The target was a tetratricopeptide repeat protein from Paenibacillus chitinolyticus, or possibly one domain of it. Its binding site was a mostly helical surface of aliphatic and aromatic side chains, accompanied by charged residues and an N-terminal loop.

Target sequence: MLGGSITPPAVTLYKKALDDDPANSELLFYYGWLLEAKGRILLQKAANYFTKGIENHPGPNSAIEHKLNYQLIQVRAQLFQNNQSVEFYKQRLSERPDDPQVYCYLIQCYSLADQIQEMKKVLEGYEGMPLIAFSQKENLIELHSWSEKKNSLKIYQCPFYATLT

Starting 91-residue minibinder: GAYSVEEIIQINDEDELLDIRMDLVEDYGGLPRLLIILSKKPSPNPEKKESLIEEVKENLEIIAELLDVVDERIEEVRAAKADDDDDDDDD

Computed backbone of the complex, before any changes:
Amino acid sequence: MLGGSITPPAVTLYKKALDDDPANSELLFYYGWLLEAKGRILLQKAANYFTKGIENHPGPNSAIEHKLNYQLIQVRAQLFQNNQSVEFYKQRLSERPDDPQVYCYLIQCYSLADQIQEMKKVLEGYEGMPLIAFSQKENLIELHSWSEKKNSLKIYQCPFYATLT
Amino acid sequence: GAYSVEEIIQINDEDELLDIRMDLVEDYGGLPRLLIILSKKPSPNPEKKESLIEEVKENLEIIAELLDVVDERIEEVRAAKADDDDDDDDD
Repeated sequence: MLGGSITPPAVTLYKKALDDDPANSELLFYYGWLLEAKGRILLQKAANYFTKGIENHPGPNSAIEHKLNYQLIQVRAQLFQNNQSVEFYKQRLSERPDDPQVYCYLIQCYSLADQIQEMKKVLEGYEGMPLIAFSQKENLIELHSWSEKKNSLKIYQCPFYATLT
Repeated sequence: GAYSVEEIIQINDEDELLDIRMDLVEDYGGLPRLLIILSKKPSPNPEKKESLIEEVKENLEIIAELLDVVDERIEEVRAAKADDDDDDDDD
């Protein structure tokens, strides 16, 4: 009789064990580890929804399009899936070599992947674009300086992200 | 979270099924670890401990069955996708 079977989550059973033995370091560790694993599953679900939002083509240069792309890049970095992001935005750059937003997305992918040499190559292409606004060029100079000081930094956001609200 | 056979067989989105599969896999890995931890220490309430052990064992059986259902559903969804996908029909 498999129809209608519902399993209680493992987190519930760990919580019951912790209620009985709340200072047990092994229980606390594996409960935390299980919660972390569940968090990664939720992040993957979020990435799936951001991808669907991008596939619905919300329109070029819309605020929601930029939020979807940057959140997808960020979530995939947290999931250790930077290669998927790099492949996706490299393809979009080959399709839209004159779109400054695609350069910014790809720069963010390489920055989060700690691939500084590849990031610098994309930055050089971005600097050569005839359509770059002057404020974006100033942010690009700041990104070059930040990239060169990035010895012990955790890369959490590209400086360009702050200008896309 | 909590899943049922009825819920899984109605899902057509492969990514959602893979997310469910990973959630079940994490539970299936985590519960044998809990059994090991429970076996290591005497409990001040051994009746509660024994009841929890039986509950964990029952859940492992249910999760194994749900994983089979999810895997079968994924294959159904992939087969339906392949019928609609002409990538191999270049001849």

Binder helix 2 initially supplied most contacts, running from target N48 past I41 and Y14 to L27, while helix 3 lay against target T7, L13 and K16. All structures and effects on binding were computed rather than measured. Each mutant was built on and compared with the baseline, meaning the best design up to that point.

The predicted interaction of G1S+G30A gained strength over the starting design. S1 formed a backbone hydrogen bond with target T7, while A30 kept its backbone bond to target Y14 and added packing against target Y14 and L34. Alanine supplies a methyl group and suits a helix better than glycine, although either substitution could have produced the gain. Both were carried forward.

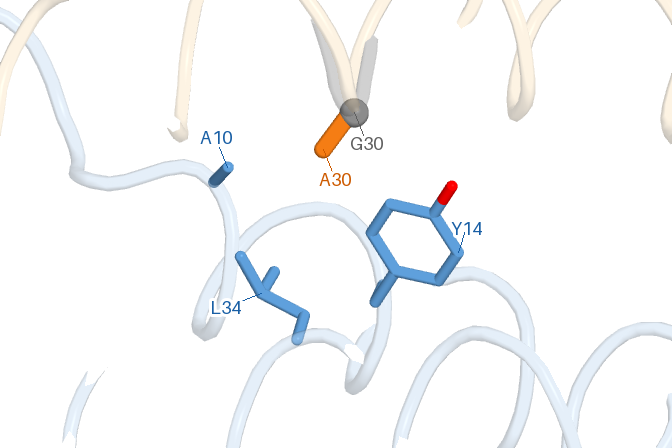
G30A beside target A10, Y14 and L34, with the old residue in gray, the new in orange and the target in blue. Dashes in these pictures mark polar contacts in a single prediction; the discussion ignores those that don't recur across predictions.

The binder bearing L31Y+K40R+K48E was predicted to underperform the baseline. Y31 retained leucine's contacts with target A10 and L13 and added a hydrogen bond to the P8 backbone. However, R40 lost the salt bridge to target E26, and E48 brought a negative charge close to target D20, suggesting a poorer electrostatic match.

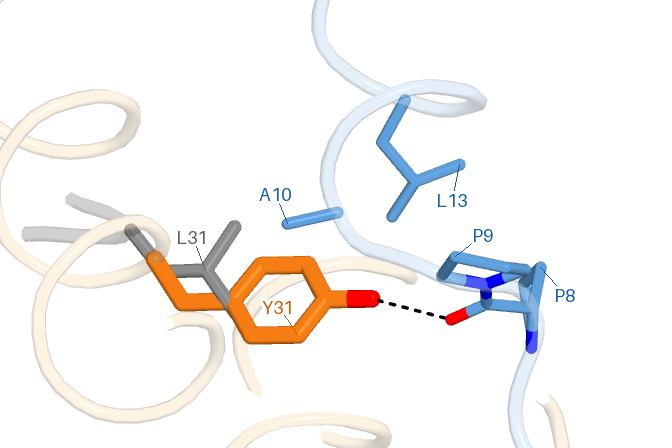
L31Y with target P8, P9, A10 and L13.

G29A+K41T+N59A had a neutral influence on modelled binding. Position 29 remained out of contact, T41 gave up the salt bridge to target D21, and A59 kept target T7 but lost L13. These interactions appeared dispensable in this combination, and the baseline was retained.

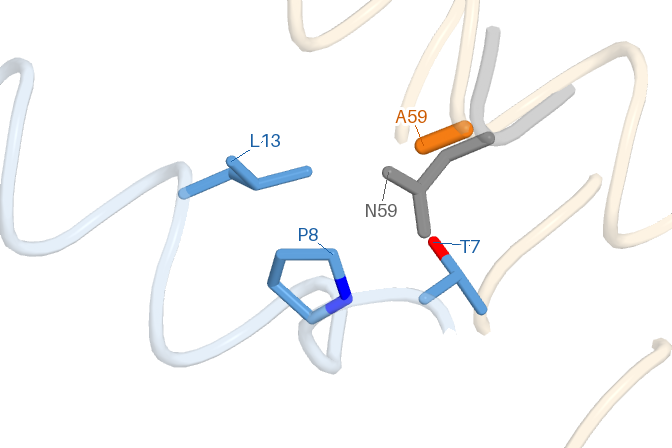
N59A with target T7, P8 and L13.

With A2V+D13Y+L34Y, the complex was predicted to form less readily. V2 reached target P9, and Y34 extended leucine's packing on target L13 and Y14 to A17. Y13 lost the salt bridge to target K52, which binder D15 took over. Binder L52 lost contact with target L13 and K16, so the larger ring at 34 may have disturbed neighboring packing.

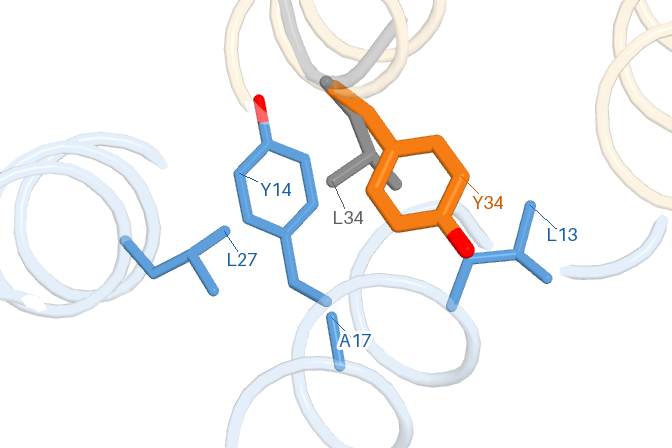
L34Y with target L13, Y14, A17 and L27.

The computed interaction of L31R+I37V+L52I lost strength against the baseline. R31 hydrogen-bonded to the target P8 backbone but placed a charge beside nonpolar A10 and L13. V37 preserved contacts with target E26, L27 and Y30, whereas I52 no longer reached target L13. Poorer hydrophobic coverage of that leucine was one plausible cause.

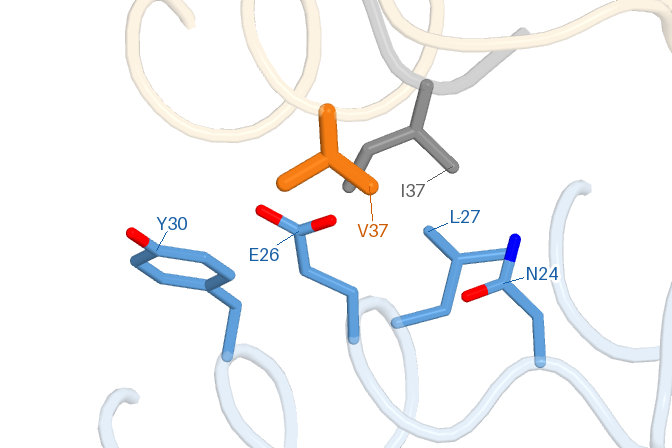
I37V with target N24, E26, L27 and Y30.

The Y3R+S4N mutant performed like the baseline in the predictions. Both original residues had only grazed target S5. R3 gained a hydrogen bond to the target T7 backbone and N4 brushed I6, but an extra bond from a potentially mobile terminus may have been worth little.

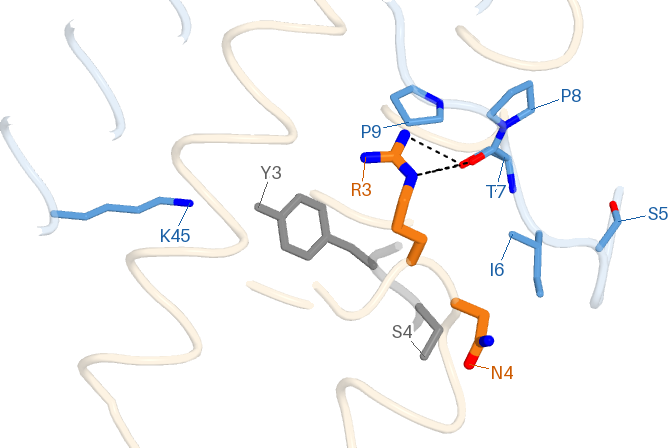
Y3R+S4N with target S5, I6, T7, P8, P9 and K45.

S4A+L31E+L34A disfavored predicted binding. A4 gained packing on target I6, but E31 set a carboxylate against target A10 and L13, and A34 kept target Y14 while losing L13. Binder L52 and N59 also withdrew from L13, consistent with a cost for uncovering this nonpolar patch.

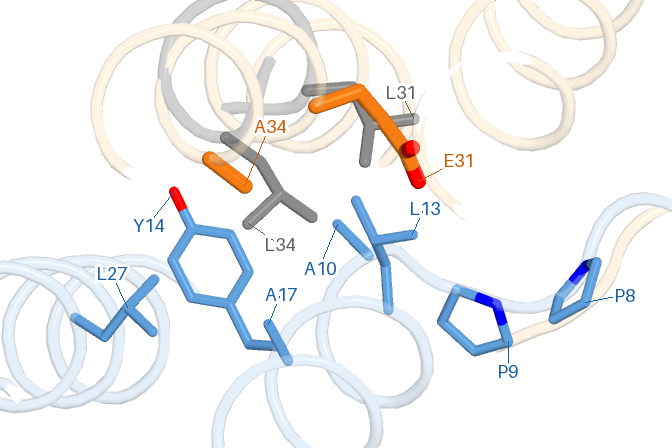
L31E+L34A with target A10, L13, Y14 and neighboring residues.

With L31F+R33M+L34M, the complex was expected to form far less readily. Each new side chain kept its predecessor's target partners: A10 and L13 for F31, Y30 for M33, and L13 and Y14 for M34. Elsewhere, binder D23 exchanged its bonds to target K38 for a salt bridge to K45, and binder A30 lost packing on Y14. These shifts did not clearly explain so large a drop, but hydrophobic character alone seemed insufficient.

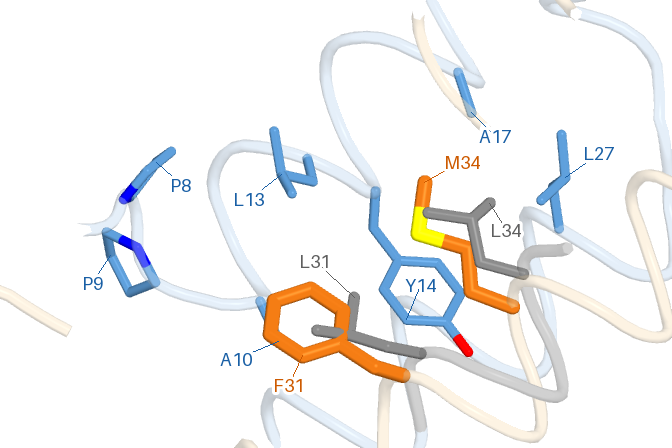
L31F+L34M with target A10, L13, Y14 and neighboring residues.

The modelled interaction of A2P+D23H+R33N kept the strength of the baseline. P2 made no stable contact, and N33 still rested on target Y30. H23 replaced the salt bridge to target K38 with a hydrogen bond and packed against I41, while binder D19 paired with target K45, possibly compensating.

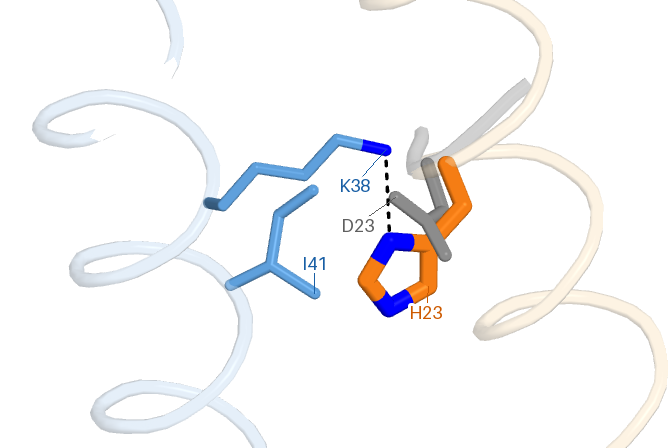
D23H with target K38 and I41.

The binder bearing D27E+L34K was predicted to perform like the baseline, but it adopted a different pose. D27 had engaged target A10 and K38, and binder L34 had covered target L13 and Y14; neither replacement maintained a contact. The result therefore did not show that the original interface tolerated these substitutions, and neither was kept.

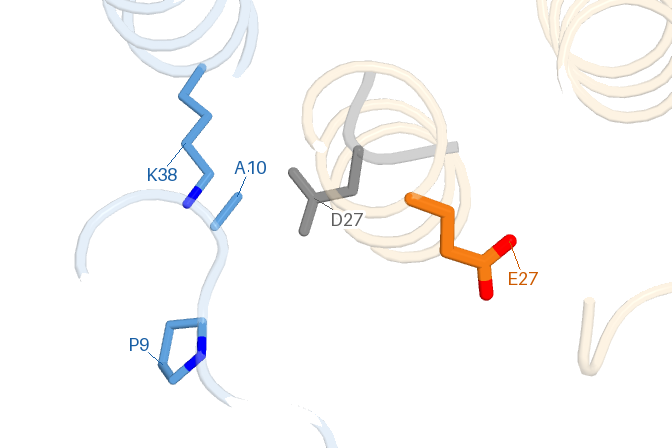
D27E with target P9, A10 and K38.

K48I+E55S+I62L had a neutral influence on computed binding. I48 gained contact with target D20, and position 62 shifted from target T7 to S5. S55 stayed against target L13 but lost the salt bridge to K16, suggesting that this pair contributed little or was offset by the new contacts.

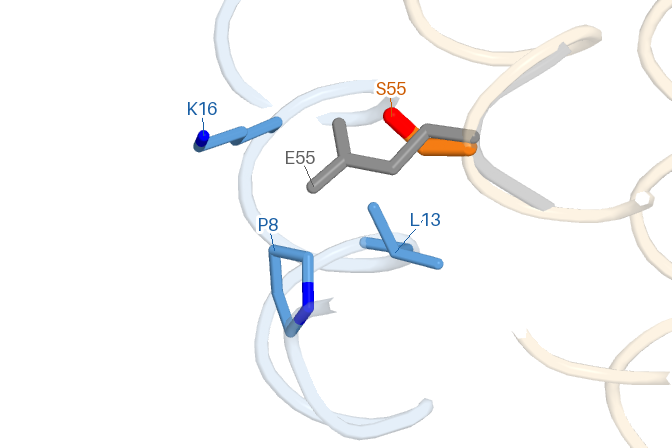
E55S with target P8, L13 and K16.

With D19I+I36R+N59A, the complex was predicted to form more readily. D19 had touched target K45 and hydrogen-bonded to N48, whereas I19 packed against Q44 and K45, whose methylene groups can accommodate a nonpolar neighbor. Position 36 made no lasting contact before or after, and A59 again kept only target T7. Because N59A had already appeared in a neutral mutant, D19I was the likeliest contributor, although it was not tested alone. All three substitutions entered the baseline.

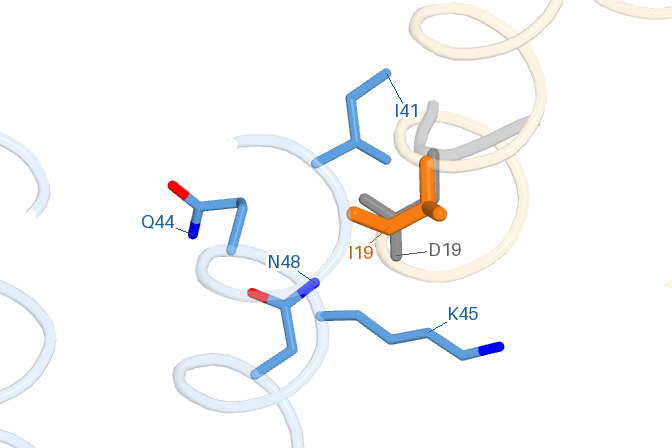
D19I with target I41, Q44, K45 and N48.

The predicted interaction of A2K+R33P+E58R matched the strength of this new baseline. K2 only brushed target T7, and position 58 stayed clear of the target. P33 kept target Y30 but lost W33, while binder R36 gained a salt bridge to target E26 and a hydrogen bond to Y30, perhaps making up the difference.

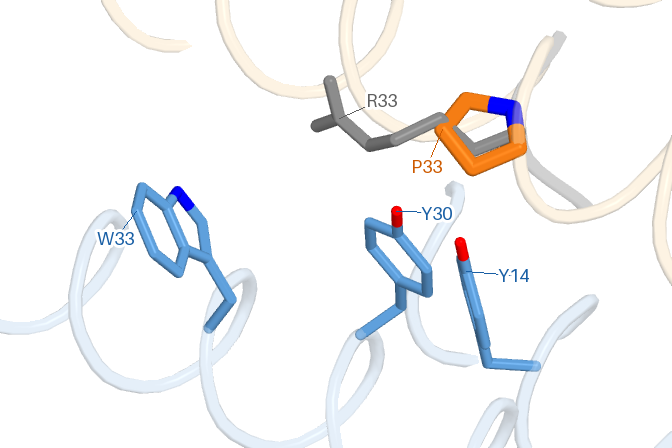
R33P with target Y14, Y30 and W33.

The N12D+K41T mutant performed like the baseline in the calculations. Position 12 lay outside the interface in both forms. T41 again removed the salt bridge to target D21, supporting the inference that this loop contact added little.

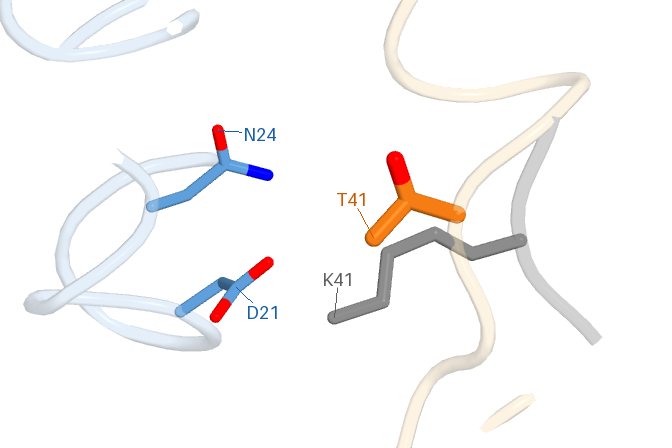
K41T with target D21 and N24.

E26V+R33P neither favored nor disfavored predicted binding. V26 packed against target A37 and I41 as glutamate had, suggesting that the carbon portion of this side chain mattered more than its charge. P33 again lost target W33, and binder R36 hydrogen-bonded to target Y30.

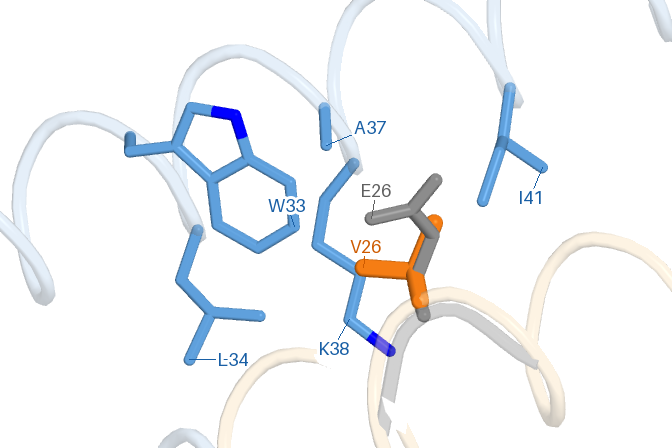
E26V with target W33, L34, A37, K38 and I41.

With A2K+E55Q, the complex was expected to form as readily as before. K2 found no stable partner. Q55 preserved packing on target L13 and replaced the salt bridge to K16 with a hydrogen bond, further evidence that position 55 did not need a charge.

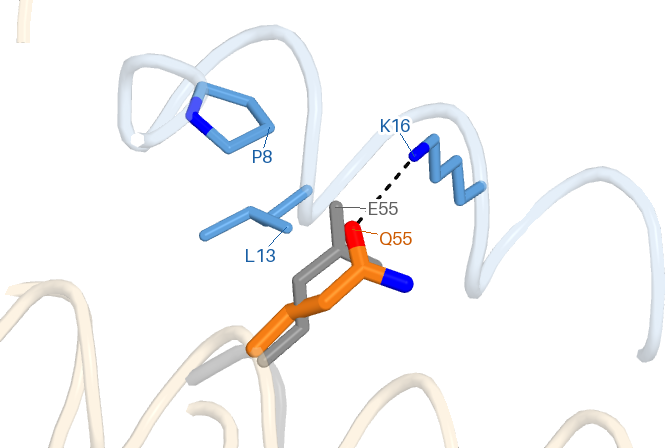
E55Q with target P8, L13 and K16.

The modelled interaction of G29E+R33P kept the strength of the baseline. Position 29 still did not engage the target, P33 retained target Y30 without W33, and binder R36 paired with target E26. As in the other P33 mutants, binder A30 lost its packing on target Y14. Proline usually strains a helix, so its apparent tolerance warranted caution.

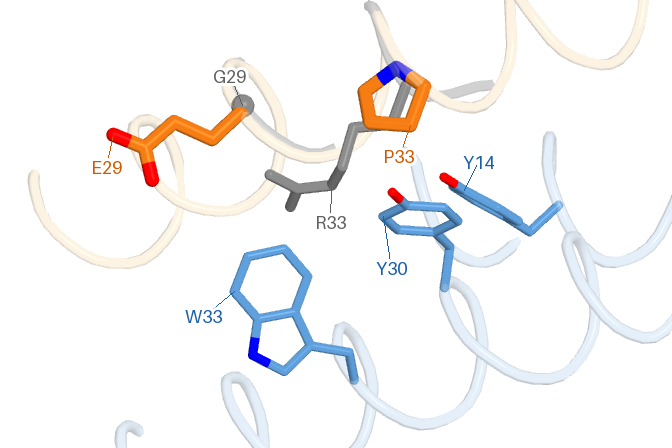
G29E+R33P with target Y14, Y30 and W33.

The best design overall was G1S+D19I+G30A+I36R+N59A. It had a confidently modelled interface and was predicted to bind far better than the starting design.

Final sequence: SAYSVEEIIQINDEDELLIIRMDLVEDYGALPRLLRILSKKPSPNPEKKESLIEEVKEALEIIAELLDVVDERIEEVRAAKADDDDDDDDD

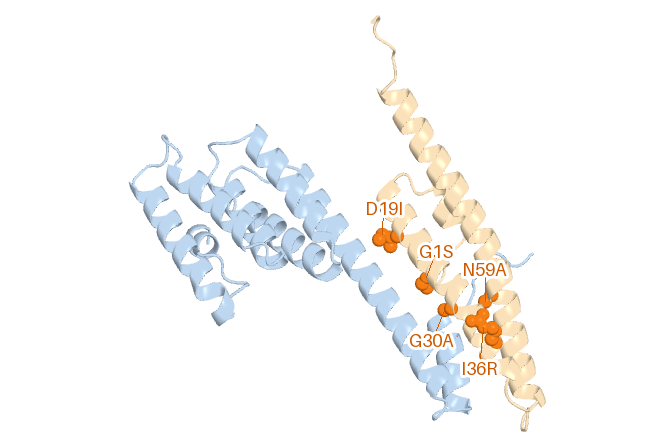
The final complex, with the target in pale blue, the binder in pale orange and side chains that differ from the start as orange spheres.

Taken together, the predictions favored a binder that covered target A10, L13 and Y14 with leucines at positions 31 and 34, supported by binder L52 and V56, with I37 against target L27 and Y30. Every mutant that replaced either central leucine without changing the pose fared worse, whether the replacement was aromatic, charged, small or flexible, although each also carried other substitutions. The gains came with alanine at 30, facing target Y14 and L34, and isoleucine at 19, facing target Q44 and K45, neither separated from its companion substitutions.

Around this core, the favored design kept binder D23 and D27 beside target K38 and binder K40 beside target E26, although histidine was tolerated at 23. Binder positions 26, 29, 33, 41 and 55 accepted changes of charge with little predicted effect. The predictions argued against reshaping the central leucines, and more tentatively against losing the K40 salt bridge while placing an acidic residue near target D20.